# A nanobody on the strand face of a bacterial sulfur carrier protein

The nanobody covers a largely hydrophobic patch on a bacterial sulfur carrier protein, made of two strands and their adjoining loops, with a short helix and charged side chains at the rim.

Target sequence: MSEQEKVKVVLRRQEWEVEPGMTAKQLLQHLGLNPQSYLVTVNGELVSEDTRLQPGDFVRLVAVISGGRD

Starting nanobody (VHH): EVQLVESGGGLVQPGGSLRLSCAASGFTISDNDMSWVRQAPGKGLEWVSYINSKTGKTNYADSVKGRFTISRDNSKNTLYLQMNSLRAEDTASYYCARINLGADLFDVWGQGTLVTVSS

Predicted starting complex, target first:
């Protein structure tokens, strides 16, 4: 039971594991990313910046850029 | 053909209000996650507000909370941004964009509409 599952975070090819409990905004700051330049999704849904991350959450970050992806 | 067209920008004094419109064609606004994004002169893009299509929940950048409101009108297939209590630092080109979460990107952009807040 027992131990708290980490939060998995993905941005393109980069991956991190972080402790749960941070807000989405705090997560971005923790990773050295400008909160105004990224949107946060949790388990496939766009969430507000003040959403707290729970054990086992899967987070994908979406960069605010024009000109596409890859 | 998928298209977004913004309108409603202009010159406004500090403390004033503007409503931006973003008319969509080729897809249904209410079925898609949508965002307003702005770019101040010489600066990078920053998100301003977005709306979750499934839940209707909205989110705002801290710098605009309490002043800006994102909304949709399904009968007109149009996204709006009501901007109140405008400040000089809100001066920017404002874009509406569709978010494609499957592709982790903004896949459709409008041409932008310029908002200048100046005395």
């Amino acid at each position: 039971m027992s131990e708290q599952e980490k939060v998995k975070v993905v941005l393109r090819r980069q991956e991190w594991e972080v402790e749960p409990g941070m807000t989405a905004k705090q997560l971005l700051q923790h990773l050295g990313l400008n909160p105004q330049s990224y949107l946060v999704t949790v388990n496939g849904e766009l969430v507000s910046e003040d959403t707290r991350l729970q054990p086992g959450d899967f987070v994908r970050l979406v960069a605010v850029i024009s000109g596409g992806r890859d | 053909e998928v298209q977004l067209v913004e309108s409603g920008g202009g010159l406004v004094q500090p403390g004033g209000s503007l409503r931006l419109s973003c008319a969509a064609s080729g897809f249904t606004i209410s079925d898609n996650d949508m965002s307003w994004v702005r770019q101040a002169p010489g600066k990078g893009l920053e998100w301003v507000s977005y709306i979750n299509s499934k839940t209707g929940k909205t989110n705002y950048a801290d710098s605009v909370k309490g002043r800006f409101t994102i909304s949709r009108d399904n009968s007109k297939n149009t996204l709006y941004l009501q901007m109140n209590s405008l400040r000089a630092e809100d001066t920017a080109s404002y874009y509406c964009a569709r978010i494609n979460l499957g592709a982790d990107l903004f896949d459709v952009w409008g041409q932008g509409t310029l908002v200048t807040v100046s005395s």

Numbering runs sequentially along each chain and follows no antibody scheme. All structures and binding effects described here are computed, not measured.

The target's Leu39 and Val62 lie on the strands, flanked by Leu46 in one loop and Val64 and Ile65 in another. The nanobody meets this surface with all three CDRs and with framework residues, including Trp47 and Trp109. Each mutant is built on the best design so far, the incumbent, and compared with it.

## CDR3 and CDR2 across the strands

Asp104Met, in CDR3, is predicted to improve binding. The aspartate forms a salt bridge with target Arg60; methionine gives that up, still packs against Arg60, and reaches target Val62. Although binder Leu101 loses touch with target Thr41, nonpolar contact here seems worth more than an exposed charge pair. This mutant becomes the incumbent.

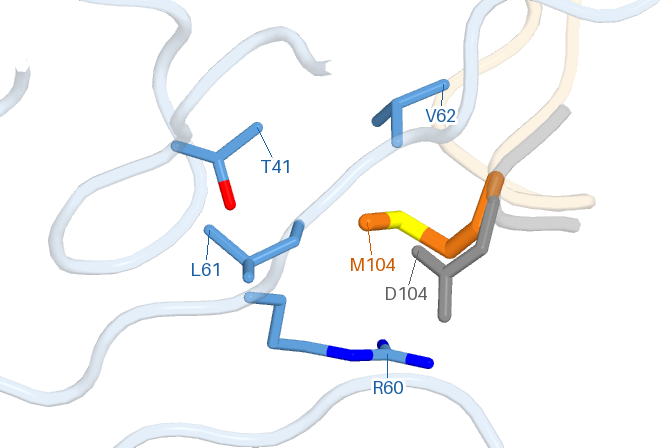
Asp104Met beside target Thr41, Arg60 and Val62, with the old side chain gray, the new one orange and target residues blue. Only one of the repeated predictions is pictured each time, with dashes for its possible hydrogen bonds; the text counts only contacts that most of the models share.

With Tyr50Trp + Ile99Thr + Met104Leu + Phe106Tyr, predicted binding is far weaker. No reliable complex emerges, so we know only what is disturbed. In the incumbent, Tyr50 of CDR2 hydrogen-bonds to the backbone of target Leu46 and Val47, while Ile99, Met104 and Phe106 of CDR3 together cover target Leu39, Leu46, Val62 and Val64. No single mutation can be blamed.

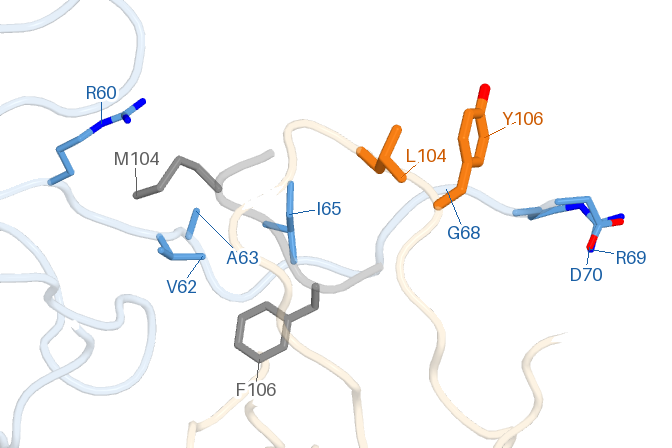
Phe106Tyr and Met104Leu laid onto the incumbent's pose, near target Arg60, Val62 and Ile65.

Asp33Ser + Tyr50Leu + Thr55Gln + Leu101Tyr is a much poorer predicted binder, with no dependable placement on the target. The original Asp33 (CDR1), Tyr50 and Leu101 all rest on target Leu46, while Thr55 (CDR2) only grazes target Glu45. Reshaping so much of the pocket around one leucine may be the problem.

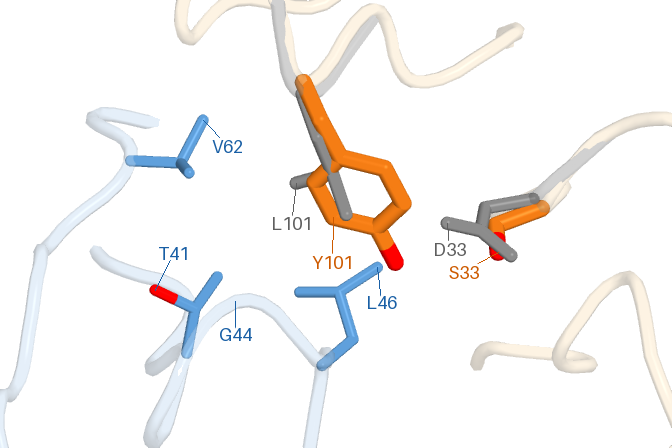
Leu101Tyr and Asp33Ser laid onto the incumbent's pose, near target Thr41, Leu46 and Val62.

Asp33Val + Tyr50Asn + Asn59Arg + Leu101Asp is predicted to be severely damaging, and its pose is again uncertain. It puts polar side chains in place of the ring and the leucine that cover target Leu46, which plausibly suits that nonpolar surface badly. It also replaces CDR2's Asn59, which lies against target Ser48.

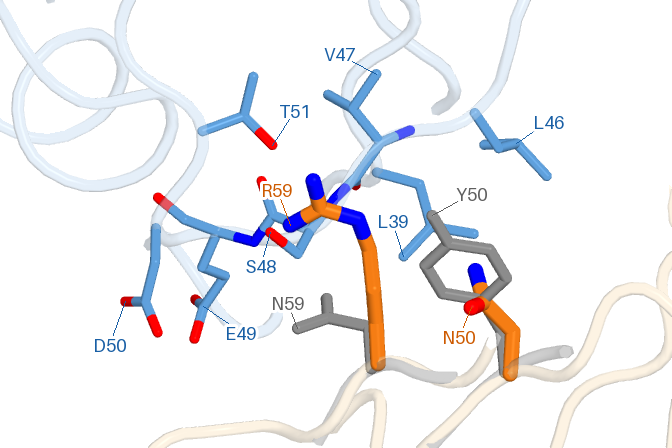
Tyr50Asn and Asn59Arg laid onto the incumbent's pose, near target Leu46, Val47 and Ser48.

For Tyr50Leu + Ile99Leu, predicted binding is weaker. Leu50 still touches target Leu46 but has no hydroxyl for the backbone hydrogen bonds, and Leu99 trades target Leu39 for Val62. The binder's Asp33, Trp47 and Asn59 also lose contacts, suggesting that hydrophobicity alone does not preserve the fit.

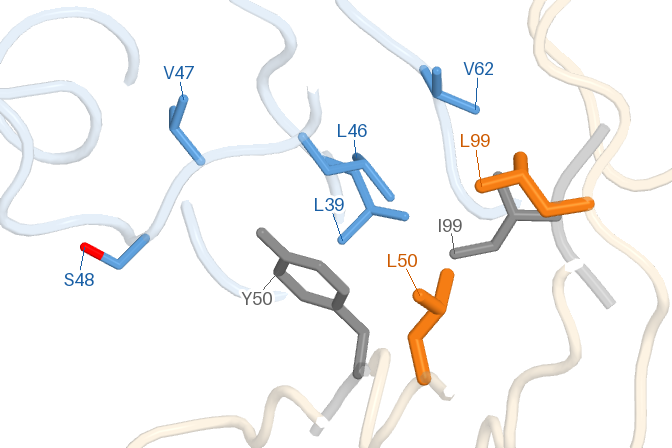
Tyr50Leu and Ile99Leu among target Leu39, Leu46, Val47 and Val62.

Tyr50Thr + Asn52Gly + Met104Asn + Leu105Gln is predicted to impair binding greatly, and yields no trustworthy pose. It removes the side chains with which CDR2's Tyr50 and Asn52 bond to the target backbone at Leu46, and makes CDR3 more polar beside target Val62. Either change could be responsible.

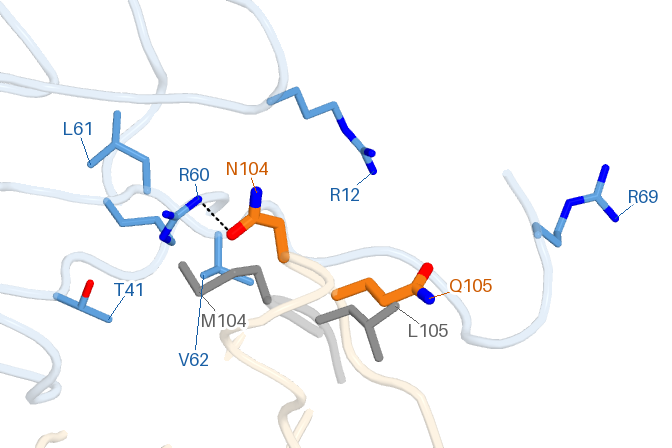
Met104Asn and Leu105Gln near target Thr41, Arg60 and Val62.

## The rim at target Arg60 and Glu45

Met104Val + Leu105Arg is a better predicted binder. Valine packs on target Arg60 and Val62 as methionine does, and Arg105 only brushes Val62, like the leucine before it. The contacts do not explain the gain, though arginine may better suit a position left mostly in solvent. The pair is carried forward.

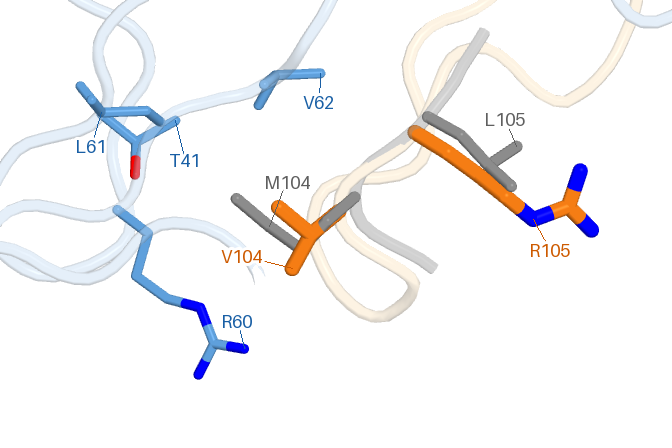
Met104Val and Leu105Arg beside target Arg60 and Val62.

Asp33Tyr + Asn52Lys + Gly102Glu + Val104Met is predicted to be advantageous. Lys52 turns a hydrogen bond with target Glu45 into a salt bridge, keeps the bond to the Leu46 backbone, and packs against that leucine. Tyr33 takes over the aspartate's contact with the same leucine, offering it a ring instead of a charge. The restored Met104 adds target Thr41, while Glu102 in CDR3, replacing a glycine with no steady contact, only skims target Arg60.

Elsewhere, binder Leu45 gains target Val64 and binder Ile99 leaves target Leu39. The salt bridge is an appealing explanation, but no mutant isolates it. All four mutations enter the incumbent.

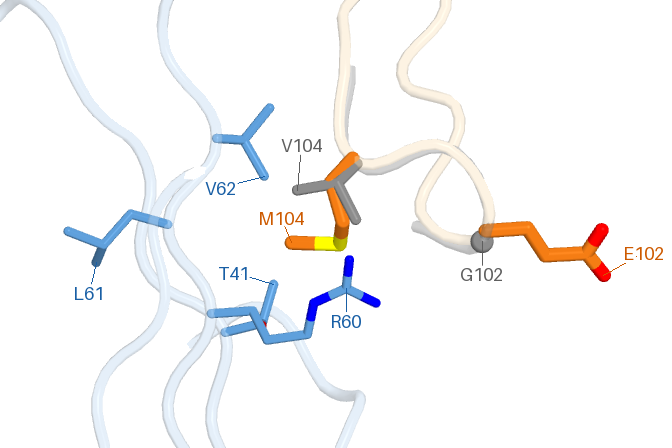
Val104Met and Gly102Glu beside target Thr41, Arg60 and Val62.

## The center, over target Leu39 and Leu46

Tyr50Ile alone gives weaker predicted binding. In this incumbent the tyrosine packs on target Leu39 and Leu46, without its earlier hydrogen bonds, and isoleucine reaches both too. Binder Ile99 regains target Leu39, while binder Leu45 loses target Val64. Presumably the smaller, branched side chain fills the space less well than a flat ring.

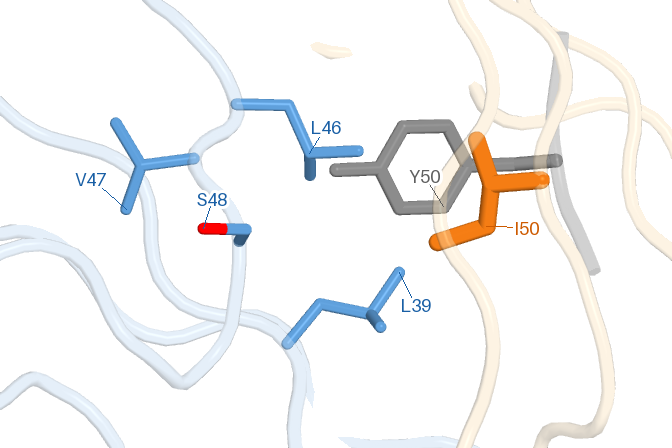
Tyr50Ile over target Leu39 and Leu46.

Tyr50Ala makes a far poorer predicted binder. The methyl group hardly reaches target Leu46, and binder Trp47 loses its hydrogen bond to the target's Pro35 backbone and its packing on Gln36 and Val64. New contacts from binder Asn59 and Ile99 do not compensate. The tyrosine seems to help seat the neighboring framework.

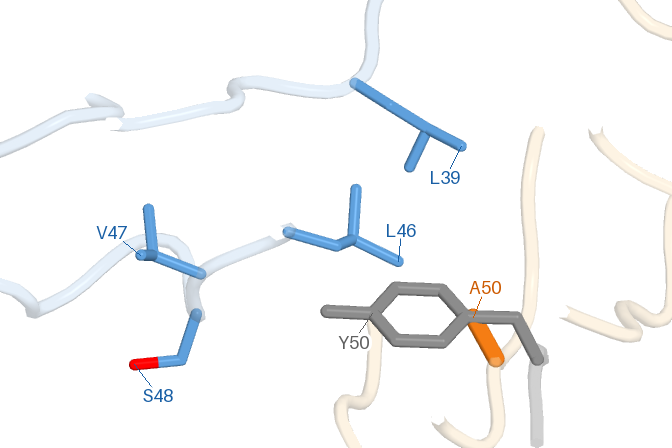
Tyr50Ala with target Leu39, Leu46 and Val47.

Tyr50Asp is predicted to impair binding severely. The short, charged side chain makes only glancing contact with the two target leucines, an unfavorable setting for a carboxylate. Binder Trp47 suffers the same losses as with alanine, and binder Asp62 comes close to the like-charged target Asp50.

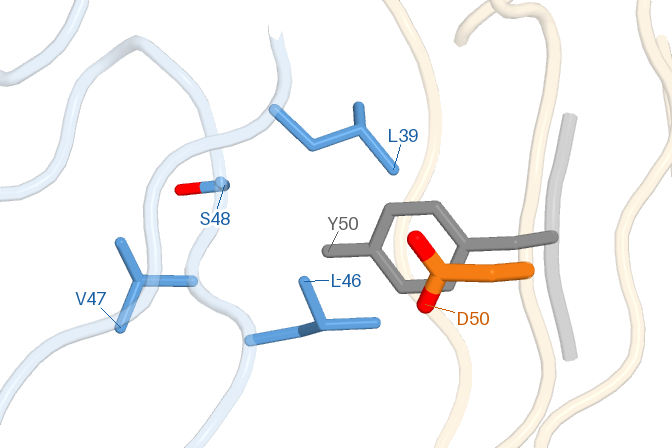
Tyr50Asp with target Leu39, Leu46 and Ser48.

## CDR3 along the target Val62 strand

Arg105Pro is predicted to be highly damaging. Proline packs on target Val62, which the arginine only brushes, and binder Leu101 gains contacts with target Thr41 and Arg60. But Met104 comes away from Arg60 and Val62, and binder Asp62 again nears target Asp50. Proline's constrained backbone probably reshapes the loop, so a closer contact comes at its neighbor's expense.

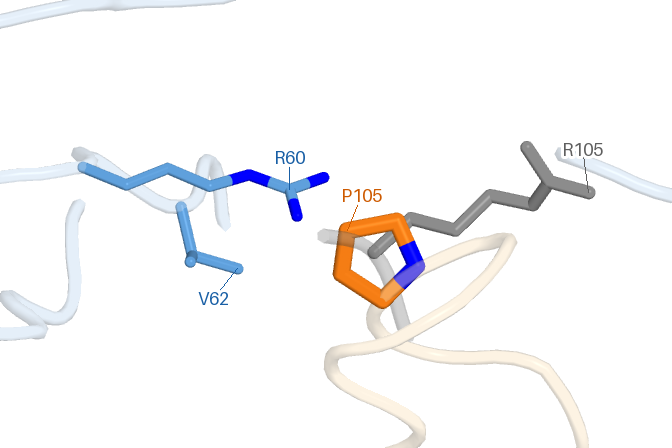
Arg105Pro beside target Arg60 and Val62.

Leu101Ile + Phe106Tyr is a poorer predicted binder. Ile101 keeps the contact with target Leu46. Tyr106 retains target Leu39, Val62 and Val64 but loses Ala63. The added hydroxyl may sit awkwardly in this nonpolar site, although the branching of isoleucine could equally be at fault.

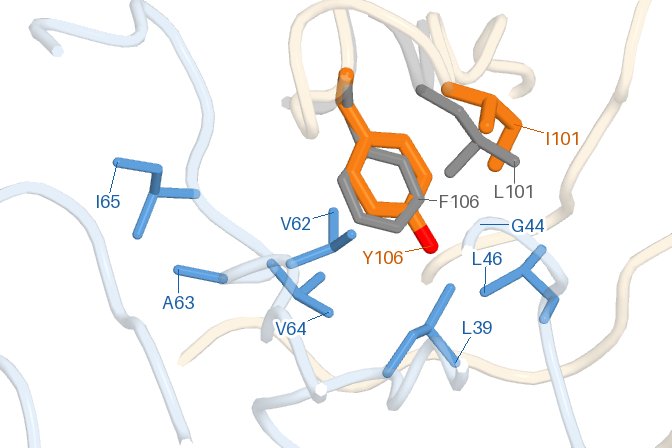
Phe106Tyr and Leu101Ile among target Leu39, Leu46, Val62, Ala63 and Val64.

Predicted binding is much weaker for Tyr50Leu + Asn59Gln + Met104Asp + Phe106Val, which finds no convincing pose. Both rings over target Leu39 go at once, the contact with target Ser48 is put at risk, and position 104 reverts to the less favored aspartate. The likely cost is lost hydrophobic coverage.

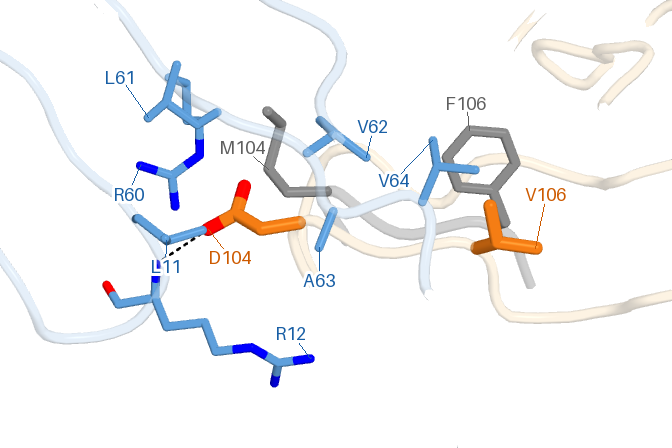
Met104Asp and Phe106Val near target Arg60, Val62 and Val64.

Met104Tyr + Phe106Thr is predicted to impair binding greatly. Tyr104 holds target Arg60 and Val62 but not Thr41. Thr106 gains a hydrogen bond to the backbone of target Ile65, yet abandons all the phenylalanine's packing. That looks like a poor exchange, though the two mutations cannot be separated.

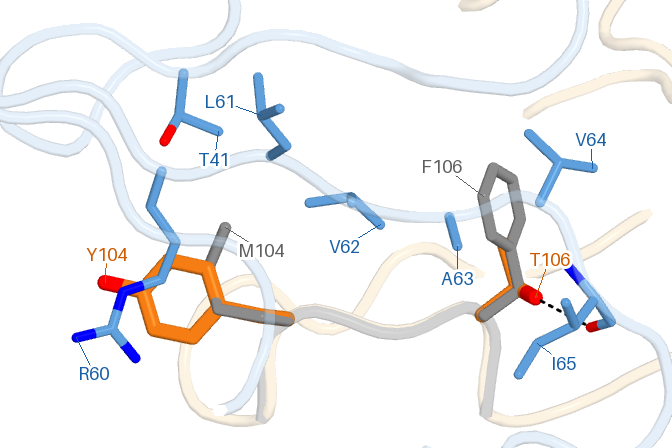
Phe106Thr and Met104Tyr along target Arg60, Val62, Val64 and Ile65.

Leu101Ile + Arg105Glu weakens predicted binding. Ile101 still lies on target Leu46 and Glu105 still skims target Val62, so the contacts offer no explanation. Leu101Ile has now appeared in two poorer predicted binders, but never alone, and the charge reversal may matter too.

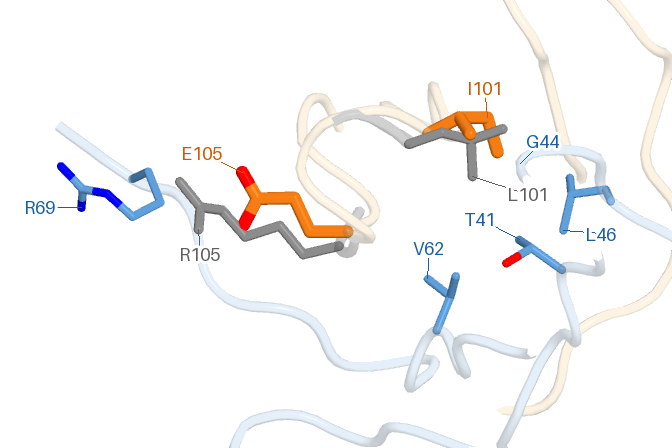
Leu101Ile and Arg105Glu near target Leu46, Val62 and Arg69.

## CDR2 and the neighboring framework

Tyr50Ser leaves predicted binding far weaker. Serine loses target Leu39 and scarcely meets Leu46. Binder Trp47 gives up its contacts with target Pro35 and Glu49 and its packing on Gln36, while binder Asp62 approaches target Asp50. A hydroxyl without the ring apparently cannot stand in for tyrosine.

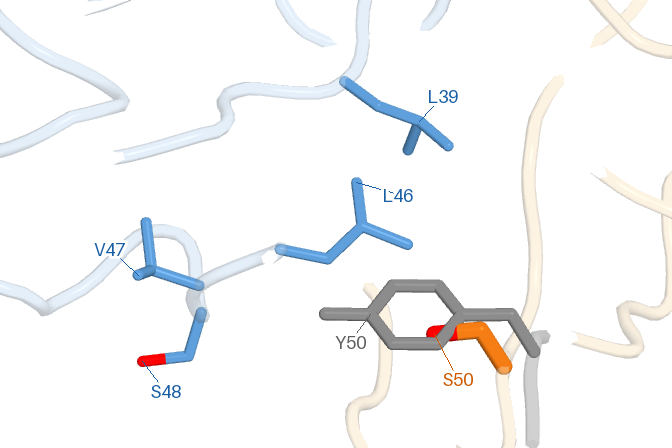
Tyr50Ser with target Leu39, Leu46 and Val47.

## What this target wants

The best design overall carries Asp33Tyr + Asn52Lys + Gly102Glu + Asp104Met + Leu105Arg. It is a far better predicted binder than the starting nanobody, although its modelled interface is only moderately certain.

Final nanobody: EVQLVESGGGLVQPGGSLRLSCAASGFTISDNYMSWVRQAPGKGLEWVSYIKSKTGKTNYADSVKGRFTISRDNSKNTLYLQMNSLRAEDTASYYCARINLEAMRFDVWGQGTLVTVSS

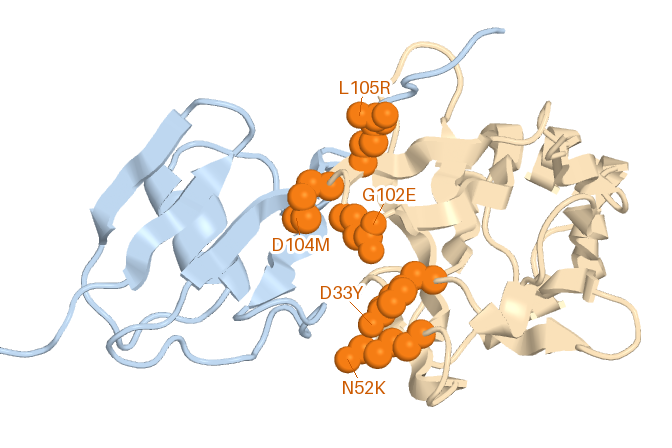
The final complex, with the target pale blue, the binder pale orange and side chains that differ from the start as orange spheres.

The predictions favor broad nonpolar coverage of target Leu39, Leu46, Val62 and Val64. Binder position 50 prefers tyrosine to every lone replacement tried, with isoleucine costing less than alanine, serine or aspartate. Phe106 and Leu101 are best kept, though that evidence comes from combined mutations. Framework Trp47, Leu45 and Trp109 complete the interface and are never varied.

At the rim, the predictions favor a nonpolar side chain such as methionine at binder position 104 over an aspartate paired with target Arg60. Lys52 facing target Glu45, Tyr33 on target Leu46, Glu102 and Arg105 are supported only as parts of combinations. The things to avoid are small or charged residues at binder position 50, proline at 105, and changes that strip ring packing from the hydrophobic center, even when they add a hydrogen bond.